# Editing a nanobody against a STAS/SEC14 domain-containing protein

The starting design was a 125-residue nanobody (VHH), modelled against a STAS/SEC14 domain-containing protein from Motiliproteus. Every structure described here, like every gain or loss, was a computational estimate rather than a measurement.

Target sequence: MAITYTVKPLNQLIVVKYLGKNSDKGVISFFSELIDDPELDLHCDLLIDVTDAVVDAPESVERYTGLRRHWNSKWPQSSRIAVIAPLDLTYGMARMHIAYTGRSEEQYQVFRSAQEALAWLDQPASVLED

Starting nanobody: QVQLVESGGGSVQAGGSLRLSCAASGYIFSFRVVGWFRQAPGKEREGVAALRLRRGETYYADSVKGRFTVSLDNAKNTVYLQMNSLKPEDTALYYCAAADRAKDDTLAPENYDYWGQGTQVTVSA

Predicted structure:
Amino acid sequence: MAITYTVKPLNQLIVVKYLGKNSDKGVISFFSELIDDPELDLHCDLLIDVTDAVVDAPESVERYTGLRRHWNSKWPQSSRIAVIAPLDLTYGMARMHIAYTGRSEEQYQVFRSAQEALAWLDQPASVLED
Amino acid sequence: QVQLVESGGGSVQAGGSLRLSCAASGYIFSFRVVGWFRQAPGKEREGVAALRLRRGETYYADSVKGRFTVSLDNAKNTVYLQMNSLKPEDTALYYCAAADRAKDDTLAPENYDYWGQGTQVTVSA
Repeated sequence: MAITYTVKPLNQLIVVKYLGKNSDKGVISFFSELIDDPELDLHCDLLIDVTDAVVDAPESVERYTGLRRHWNSKWPQSSRIAVIAPLDLTYGMARMHIAYTGRSEEQYQVFRSAQEALAWLDQPASVLED
Repeated sequence: QVQLVESGGGSVQAGGSLRLSCAASGYIFSFRVVGWFRQAPGKEREGVAALRLRRGETYYADSVKGRFTVSLDNAKNTVYLQMNSLKPEDTALYYCAAADRAKDDTLAPENYDYWGQGTQVTVSA
């Protein structure tokens, strides 16, 4: 799996990082398993870092419709989702996904830097340090 | 829409303790900061304590530092203000407040969006 995550329970944050190539099926499977994990406290914000993602072709956002419904039944509407996407292609793709999450811009935003994303989440920069 | 409800106020003698509770109609987690404020008769509302929920950082007015502790119990969806070594000058109407965005001055009332109706604390000599 080229997608990893880290839970920061004291910060009420889950950090997801894309590493290399990921198929649409792989991404959908990862997020479905994440939101179905009975050991996770889903009262968290989500930081998704796609800086190191490798994209060979544009993804179809329509494939995420099933994930959107399942996601919204389990992930709190009060949670914020921030995406770090420094490159134009991944930035554009992440912005297209907003409509498929069913979340407003107060709940879901895309940033080009980690610093901007963390500020929007009210997180300290140190949260990403090991 | 959003409702904050304080409880735990009352009368106590100087040196005593009280714990105030703040419950929300929705999840407390949804806010970025929760604060406690107080207003004595004839005085302006002043910040007492605040908690930045994502940072776990707490802030206190100098007048209460070391005596008051703000905390979150996420399982009970409640923020507490533990008040120890109470003094007559702590007598006031105490308010819980919350904000959707954190700002630099966490003890400034103008930075808060939602307010409870208050709970009275009276400390007798």

Residues are numbered sequentially along each chain, not by an antibody scheme.

All three binding loops reached the target. In CDR1, Y27 lay against target H43, F29 against target Q12, H43, C44 and S79, and S30 against target S78. Binder R32 formed a salt bridge with target D45 while resting beside the like-charged target R80. In CDR2, R52 paired with target D122, R54 paired with target D45 and made a backbone hydrogen bond to target N11, and R55 leaned on target D122 and P124. In CDR3, D100 made a backbone hydrogen bond to target R80.

All edits were to the nanobody. Each mutant was built from and compared with the best design so far, called the parent.

## 1. R32D

R32D was predicted to bind far worse than the starting design. The arginine had formed a salt bridge with target D45, and the mutant could not be placed reliably. Aspartate might have complemented target R80, but it is short and shares the charge of D45, which probably outweighed any benefit. The starting design remained the parent.

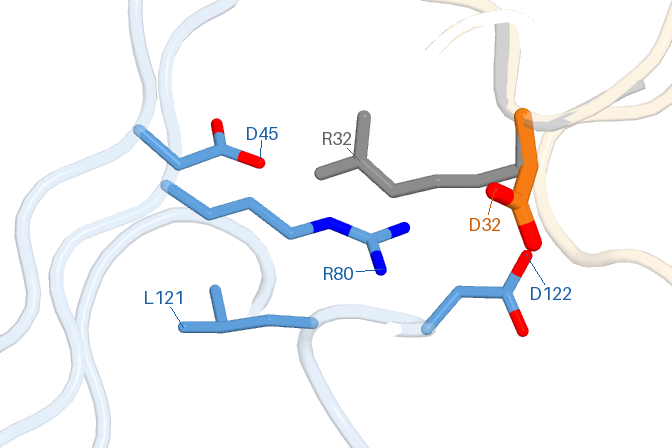
R32D laid onto the parent's pose near target D45, R80, L121 and D122, with the old side chain gray, the new one orange and target residues blue. Only one of the repeated predictions is pictured each time, with dashes for its possible hydrogen bonds; the text counts only contacts that most of the models share.

## 2. R101N

The CDR3 mutant R101N outperformed its parent in silico. The arginine had only grazed target R80 and W120, whereas asparagine hydrogen-bonded to R80. A neutral amide can accept a bond from arginine without adding a second positive charge, a likely reason for the gain. Although binder F29 lost contact with target C44, this mutant became the parent.

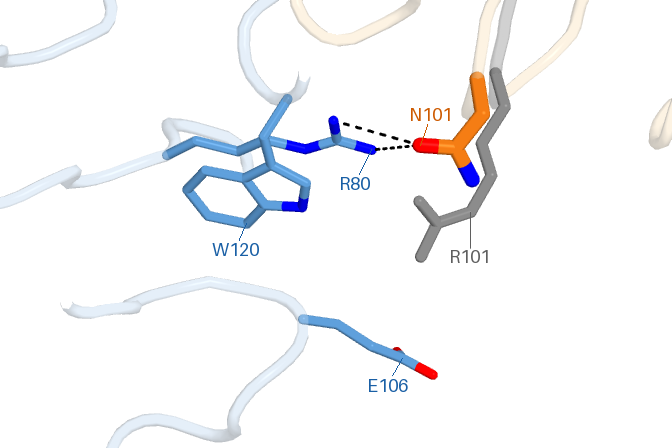
R101N with target R80, E106 and W120.

## 3. Y27P, F29H and L53Q

Together, Y27P, F29H and L53Q were expected to help. In CDR1, position 27 moved from target H43 to S78, and position 29 from target Q12 to H43 and S78. In CDR2, leucine had scarcely reached target L10, while glutamine hydrogen-bonded to target Q12. Binder R52, R54 and R55 also gained contacts with target D122.

Smaller rings and a polar amide may have suited this largely polar surface, but no single edit could be credited. All three were carried forward.

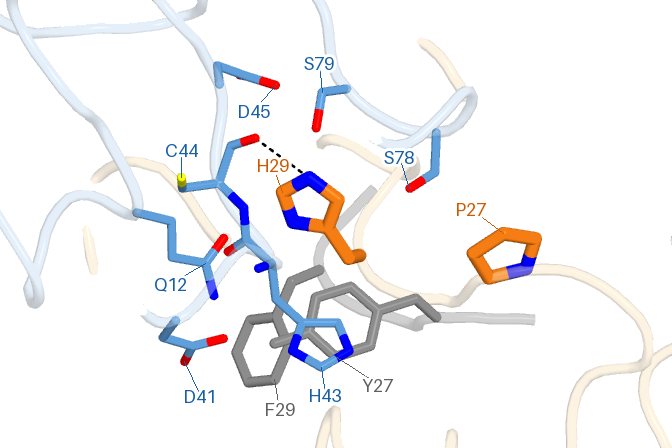
F29H and Y27P with target Q12, H43, C44, S78 and nearby residues.

## 4. R54K and G56Q

The mutant carrying R54K and G56Q was predicted to bind better. Lysine preserved the arginine's bonds to target N11 and Q12 and its salt bridge with D45, though it no longer touched D122. Glutamine 56 rested on target L10, where glycine had made no lasting contact.

Binder R55 shifted its hydrogen bond from the backbone of target D122 to that of Q123 and lost its salt bridge with D122, while binder R52 fitted less closely against D122. The added contact with L10 may have helped offset these losses. Both edits entered the parent.

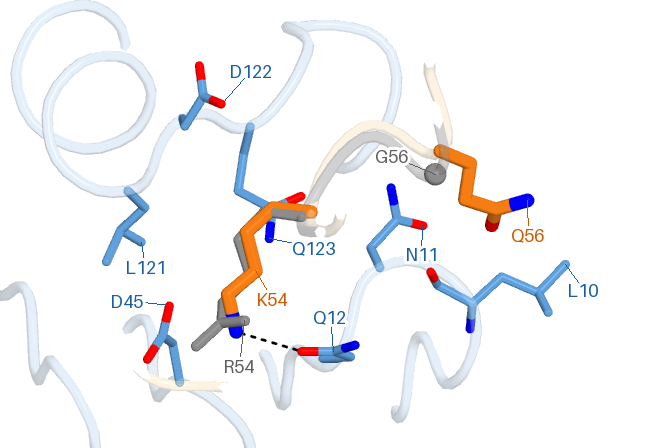
R54K and G56Q with target L10, N11, Q12, D45 and D122, among others.

## 5. S30A and R32K

Combining S30A with R32K underperformed badly in silico. Serine had touched target S78. Arginine had paired with target D45, lain against R80 and D122, and hydrogen-bonded to the backbone of L121. No dependable binding mode emerged for the mutant.

Lysine keeps the charge but lacks arginine's broad, flat guanidinium group, which can engage several partners at once. That could explain the loss, although S30A may have contributed. Neither edit was kept.

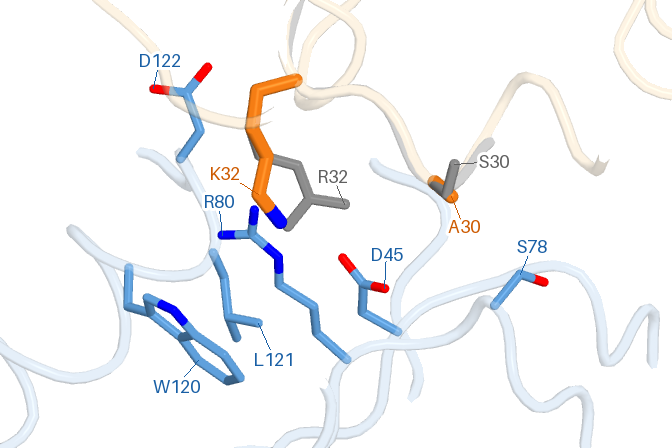
R32K and S30A laid onto the parent's pose near target D45, S78, R80, L121 and D122.

## 6. S30R and T58S

S30R with T58S outperformed the parent in silico. Arginine 30 touched target S78 just as serine had, and position 58 in CDR2 made no persistent contact with either side chain. Binder P27 gained a contact with target H43, perhaps reflecting a better-seated CDR1, but the contacts offered little further explanation. This mutant became the parent.

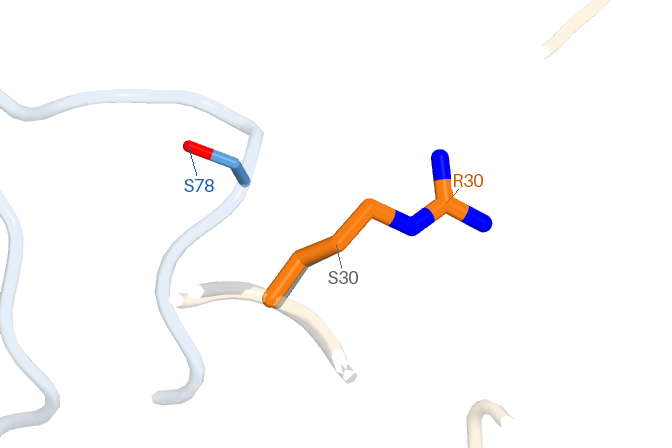
S30R with target S78.

## 7. R30G, R52S and R55K

The triple mutant R30G, R52S and R55K was predicted to bind much worse. Its placement was uncertain, whereas the parent's three arginines had covered target S78 and the loop from D122 to P124. Serine could not replace the salt bridge from position 52 to target D122, a plausible cause, though the three effects were inseparable. The parent was retained.

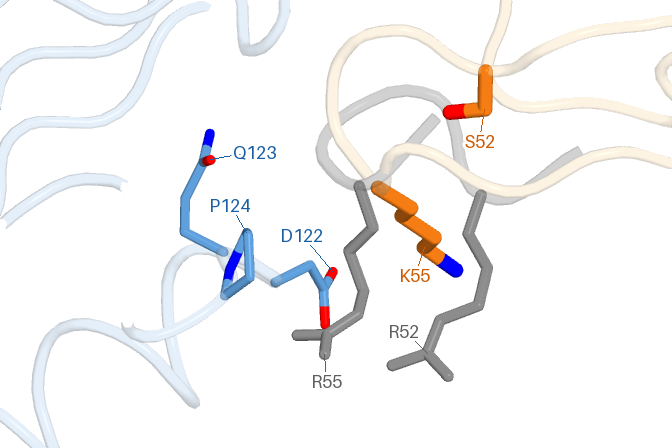
R55K and R52S with target D122, Q123 and P124.

## 8. P27H and R32K

P27H and R32K together were expected to hurt severely. Histidine 27 lost the proline's contacts with target H43 and S78, and lysine 32 held none of the arginine's contacts with target D45, R80 and D122. Binder R30, K54 and N101 also lost contacts, so the disruption spanned all three loops. R32K had now appeared in two large losses, suggesting that charge alone was insufficient there, although it was never tried by itself. Both edits were discarded.

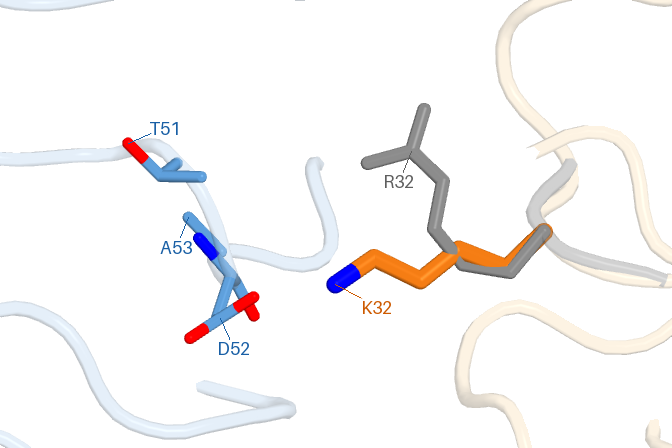
R32K near target T51, D52 and A53, with the parent laid onto the mutant's pose.

## 9. R30Y and R32Q

With R30Y and R32Q, the nanobody was predicted to bind far worse. The arginines had contacted target S78 and the patch around target D45, respectively, and the mutant had no credible pose. Glutamine can form hydrogen bonds but not a salt bridge, which fitted the inferred need for arginine at position 32. The tyrosine's share was unknown, and the parent stood.

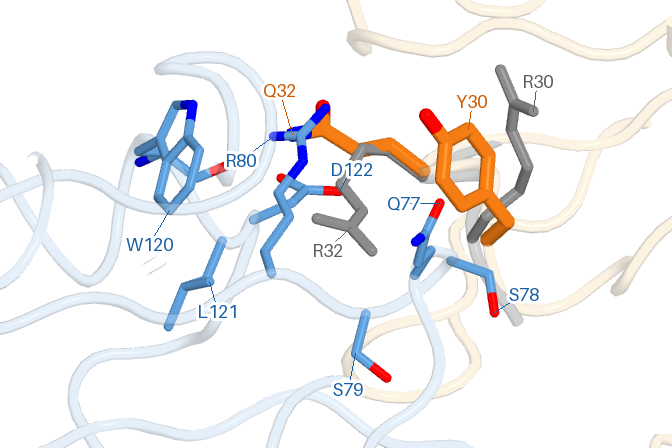
R32Q and R30Y laid onto the parent's pose near target S78, R80, D122 and their neighbours.

## 10. R52N and R55Y

R52N with R55Y underperformed by a wide margin in silico. R52 had paired with target D122, while R55 had lain along D122 and P124 and bonded to the backbone of Q123. The mutant could not be positioned with confidence, possibly because two positive charges had been removed from beside an acidic residue. Neither edit was adopted.

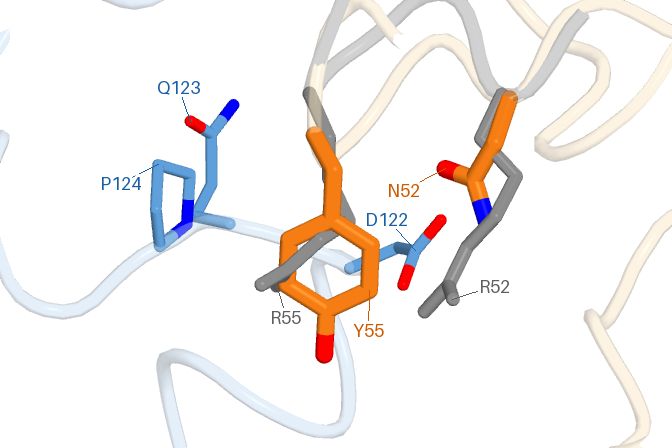
R55Y and R52N laid onto the parent's pose near target D122, Q123 and P124.

## 11. K54N

The single edit K54N was expected to hurt greatly. Asparagine kept the bonds to target N11 and Q12 and added contacts with target L121 and Q123. Binder R32 and R52 gained contacts too. However, the salt bridge with target D45 disappeared, as did the close fit against Q12. Since both arginine and lysine had made that bridge, a long, positive side chain appeared to matter more than extra neutral contacts. The parent kept K54.

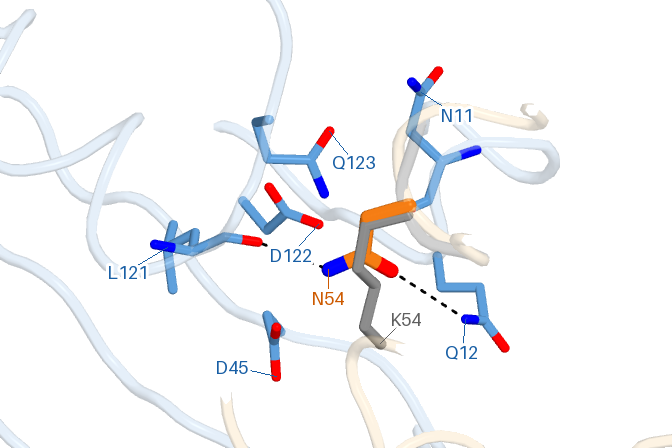
K54N with target N11, Q12, D45, L121, D122 and Q123.

## 12. H29Q, R55S and A102R

A mutant combining H29Q, R55S and A102R was predicted to bind much worse. Histidine had nestled among target H43, C44, S78 and S79, hydrogen-bonding to S78. R55 had followed the target's D122 loop, which A102 in CDR3 had only brushed. No trustworthy pose was found. Losing the ring, shortening position 55 or crowding position 102 could each have been responsible. The parent was unchanged.

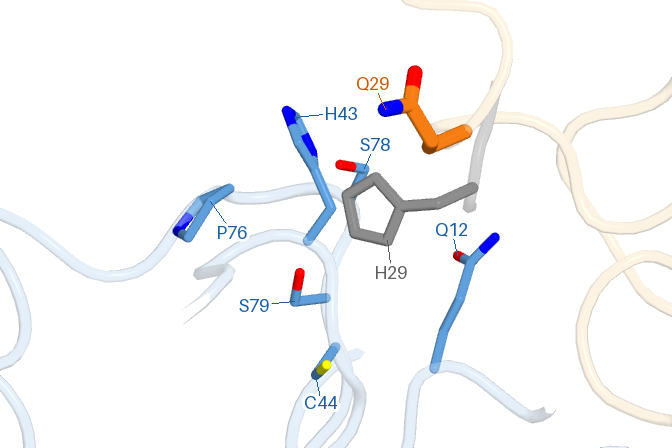
H29Q with target Q12, H43, C44, P76, S78 and S79.

## 13. H29I and R52I

The pair H29I and R52I strongly underperformed in silico. The parent's residues had supplied a hydrogen bond to target S78 and a salt bridge with target D122, and the mutant's binding mode was unresolved. Isoleucine's hydrocarbon side chain can provide neither interaction, so it was probably a poor match at one or both sites. Neither edit was carried forward.

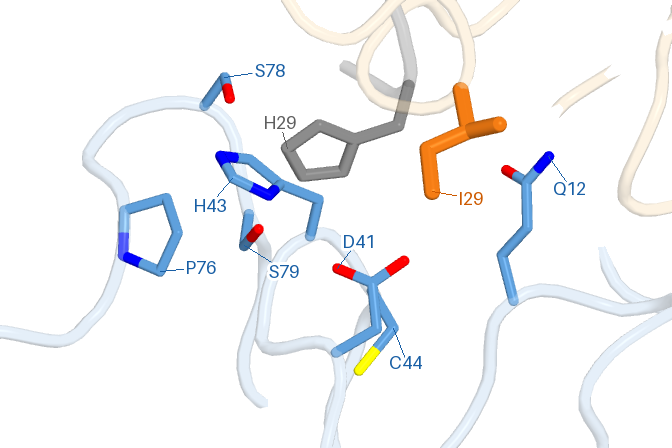
H29I with target H43, C44, S78, S79 and surrounding residues.

## 14. R30S and K54R

R30S and K54R, which restored two starting residues, were predicted to bind worse. Serine still touched target S78. Arginine kept the backbone bond to target N11 and the salt bridge with D45, but lost the hydrogen bond to Q12. Binder P27 slipped off target H43, and binder H29 off target S78. The surviving salt bridge may explain why this loss was milder than that of K54N. The parent was retained.

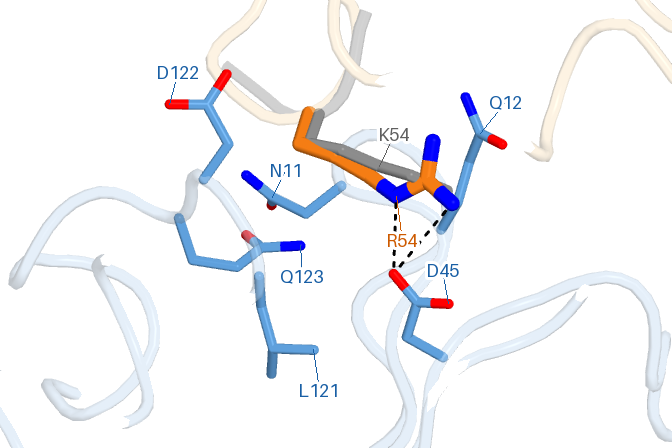
K54R with target N11, Q12, D45, L121, D122 and Q123.

## 15. R52Q and K54T

Introducing R52Q and K54T was expected to hurt substantially. The original residues had formed salt bridges with target D122 and D45, respectively, and neither neutral replacement could do so. The mutant lacked a reliable pose, consistent with the loss of both charge pairs. These edits were dropped.

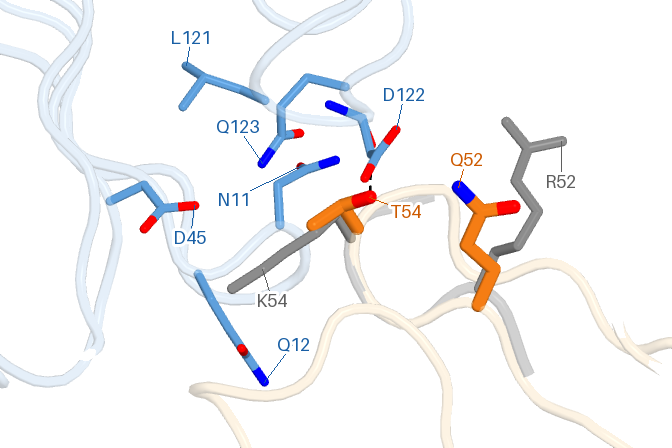
K54T and R52Q with target N11, Q12, D45, D122 and adjacent residues.

## The best design

Mutant 6 was the best overall, carrying Y27P, F29H, S30R, L53Q, R54K, G56Q, T58S and R101N. It was predicted to bind far better than the starting design, and its interface was modelled with confidence.

Final nanobody: QVQLVESGGGSVQAGGSLRLSCAASGPIHRFRVVGWFRQAPGKEREGVAALRQKRQESYYADSVKGRFTVSLDNAKNTVYLQMNSLKPEDTALYYCAAADNAKDDTLAPENYDYWGQGTQVTVSA

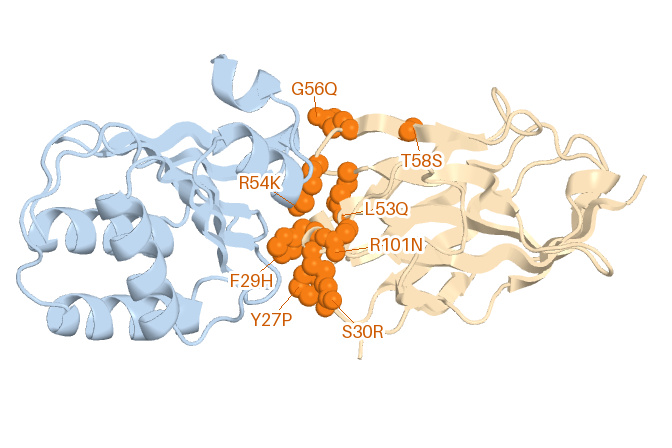
The whole final complex, with the target pale blue, the nanobody pale orange and side chains that differ from the start as orange spheres.

## What this target wants from a binder

The predictions favored positive side chains facing target D45 and D122. Binder position 32 did best with arginine, and position 54 with a long, positive residue, lysine in the best design. Arginines at 52 and 55 held the target's D122 loop. Every mutant replacing either fared far worse, though always with multiple edits.

Around this charged core, the predictions favored a neutral hydrogen-bond acceptor, binder N101, beside target R80, which binder D100 also engaged. Binder P27, H29 and R30 covered the target's H43 and S78 loops, while binder Q53 and Q56 reached target Q12 and L10. These five residues arrived in combinations, so their individual value remained uncertain.

The computed results argued against reversing the charge at position 32 or neutralizing position 54, even in exchange for more contacts. More tentatively, they discouraged substituting lysine for R32, removing R52 or R55, and replacing H29 with glutamine or isoleucine.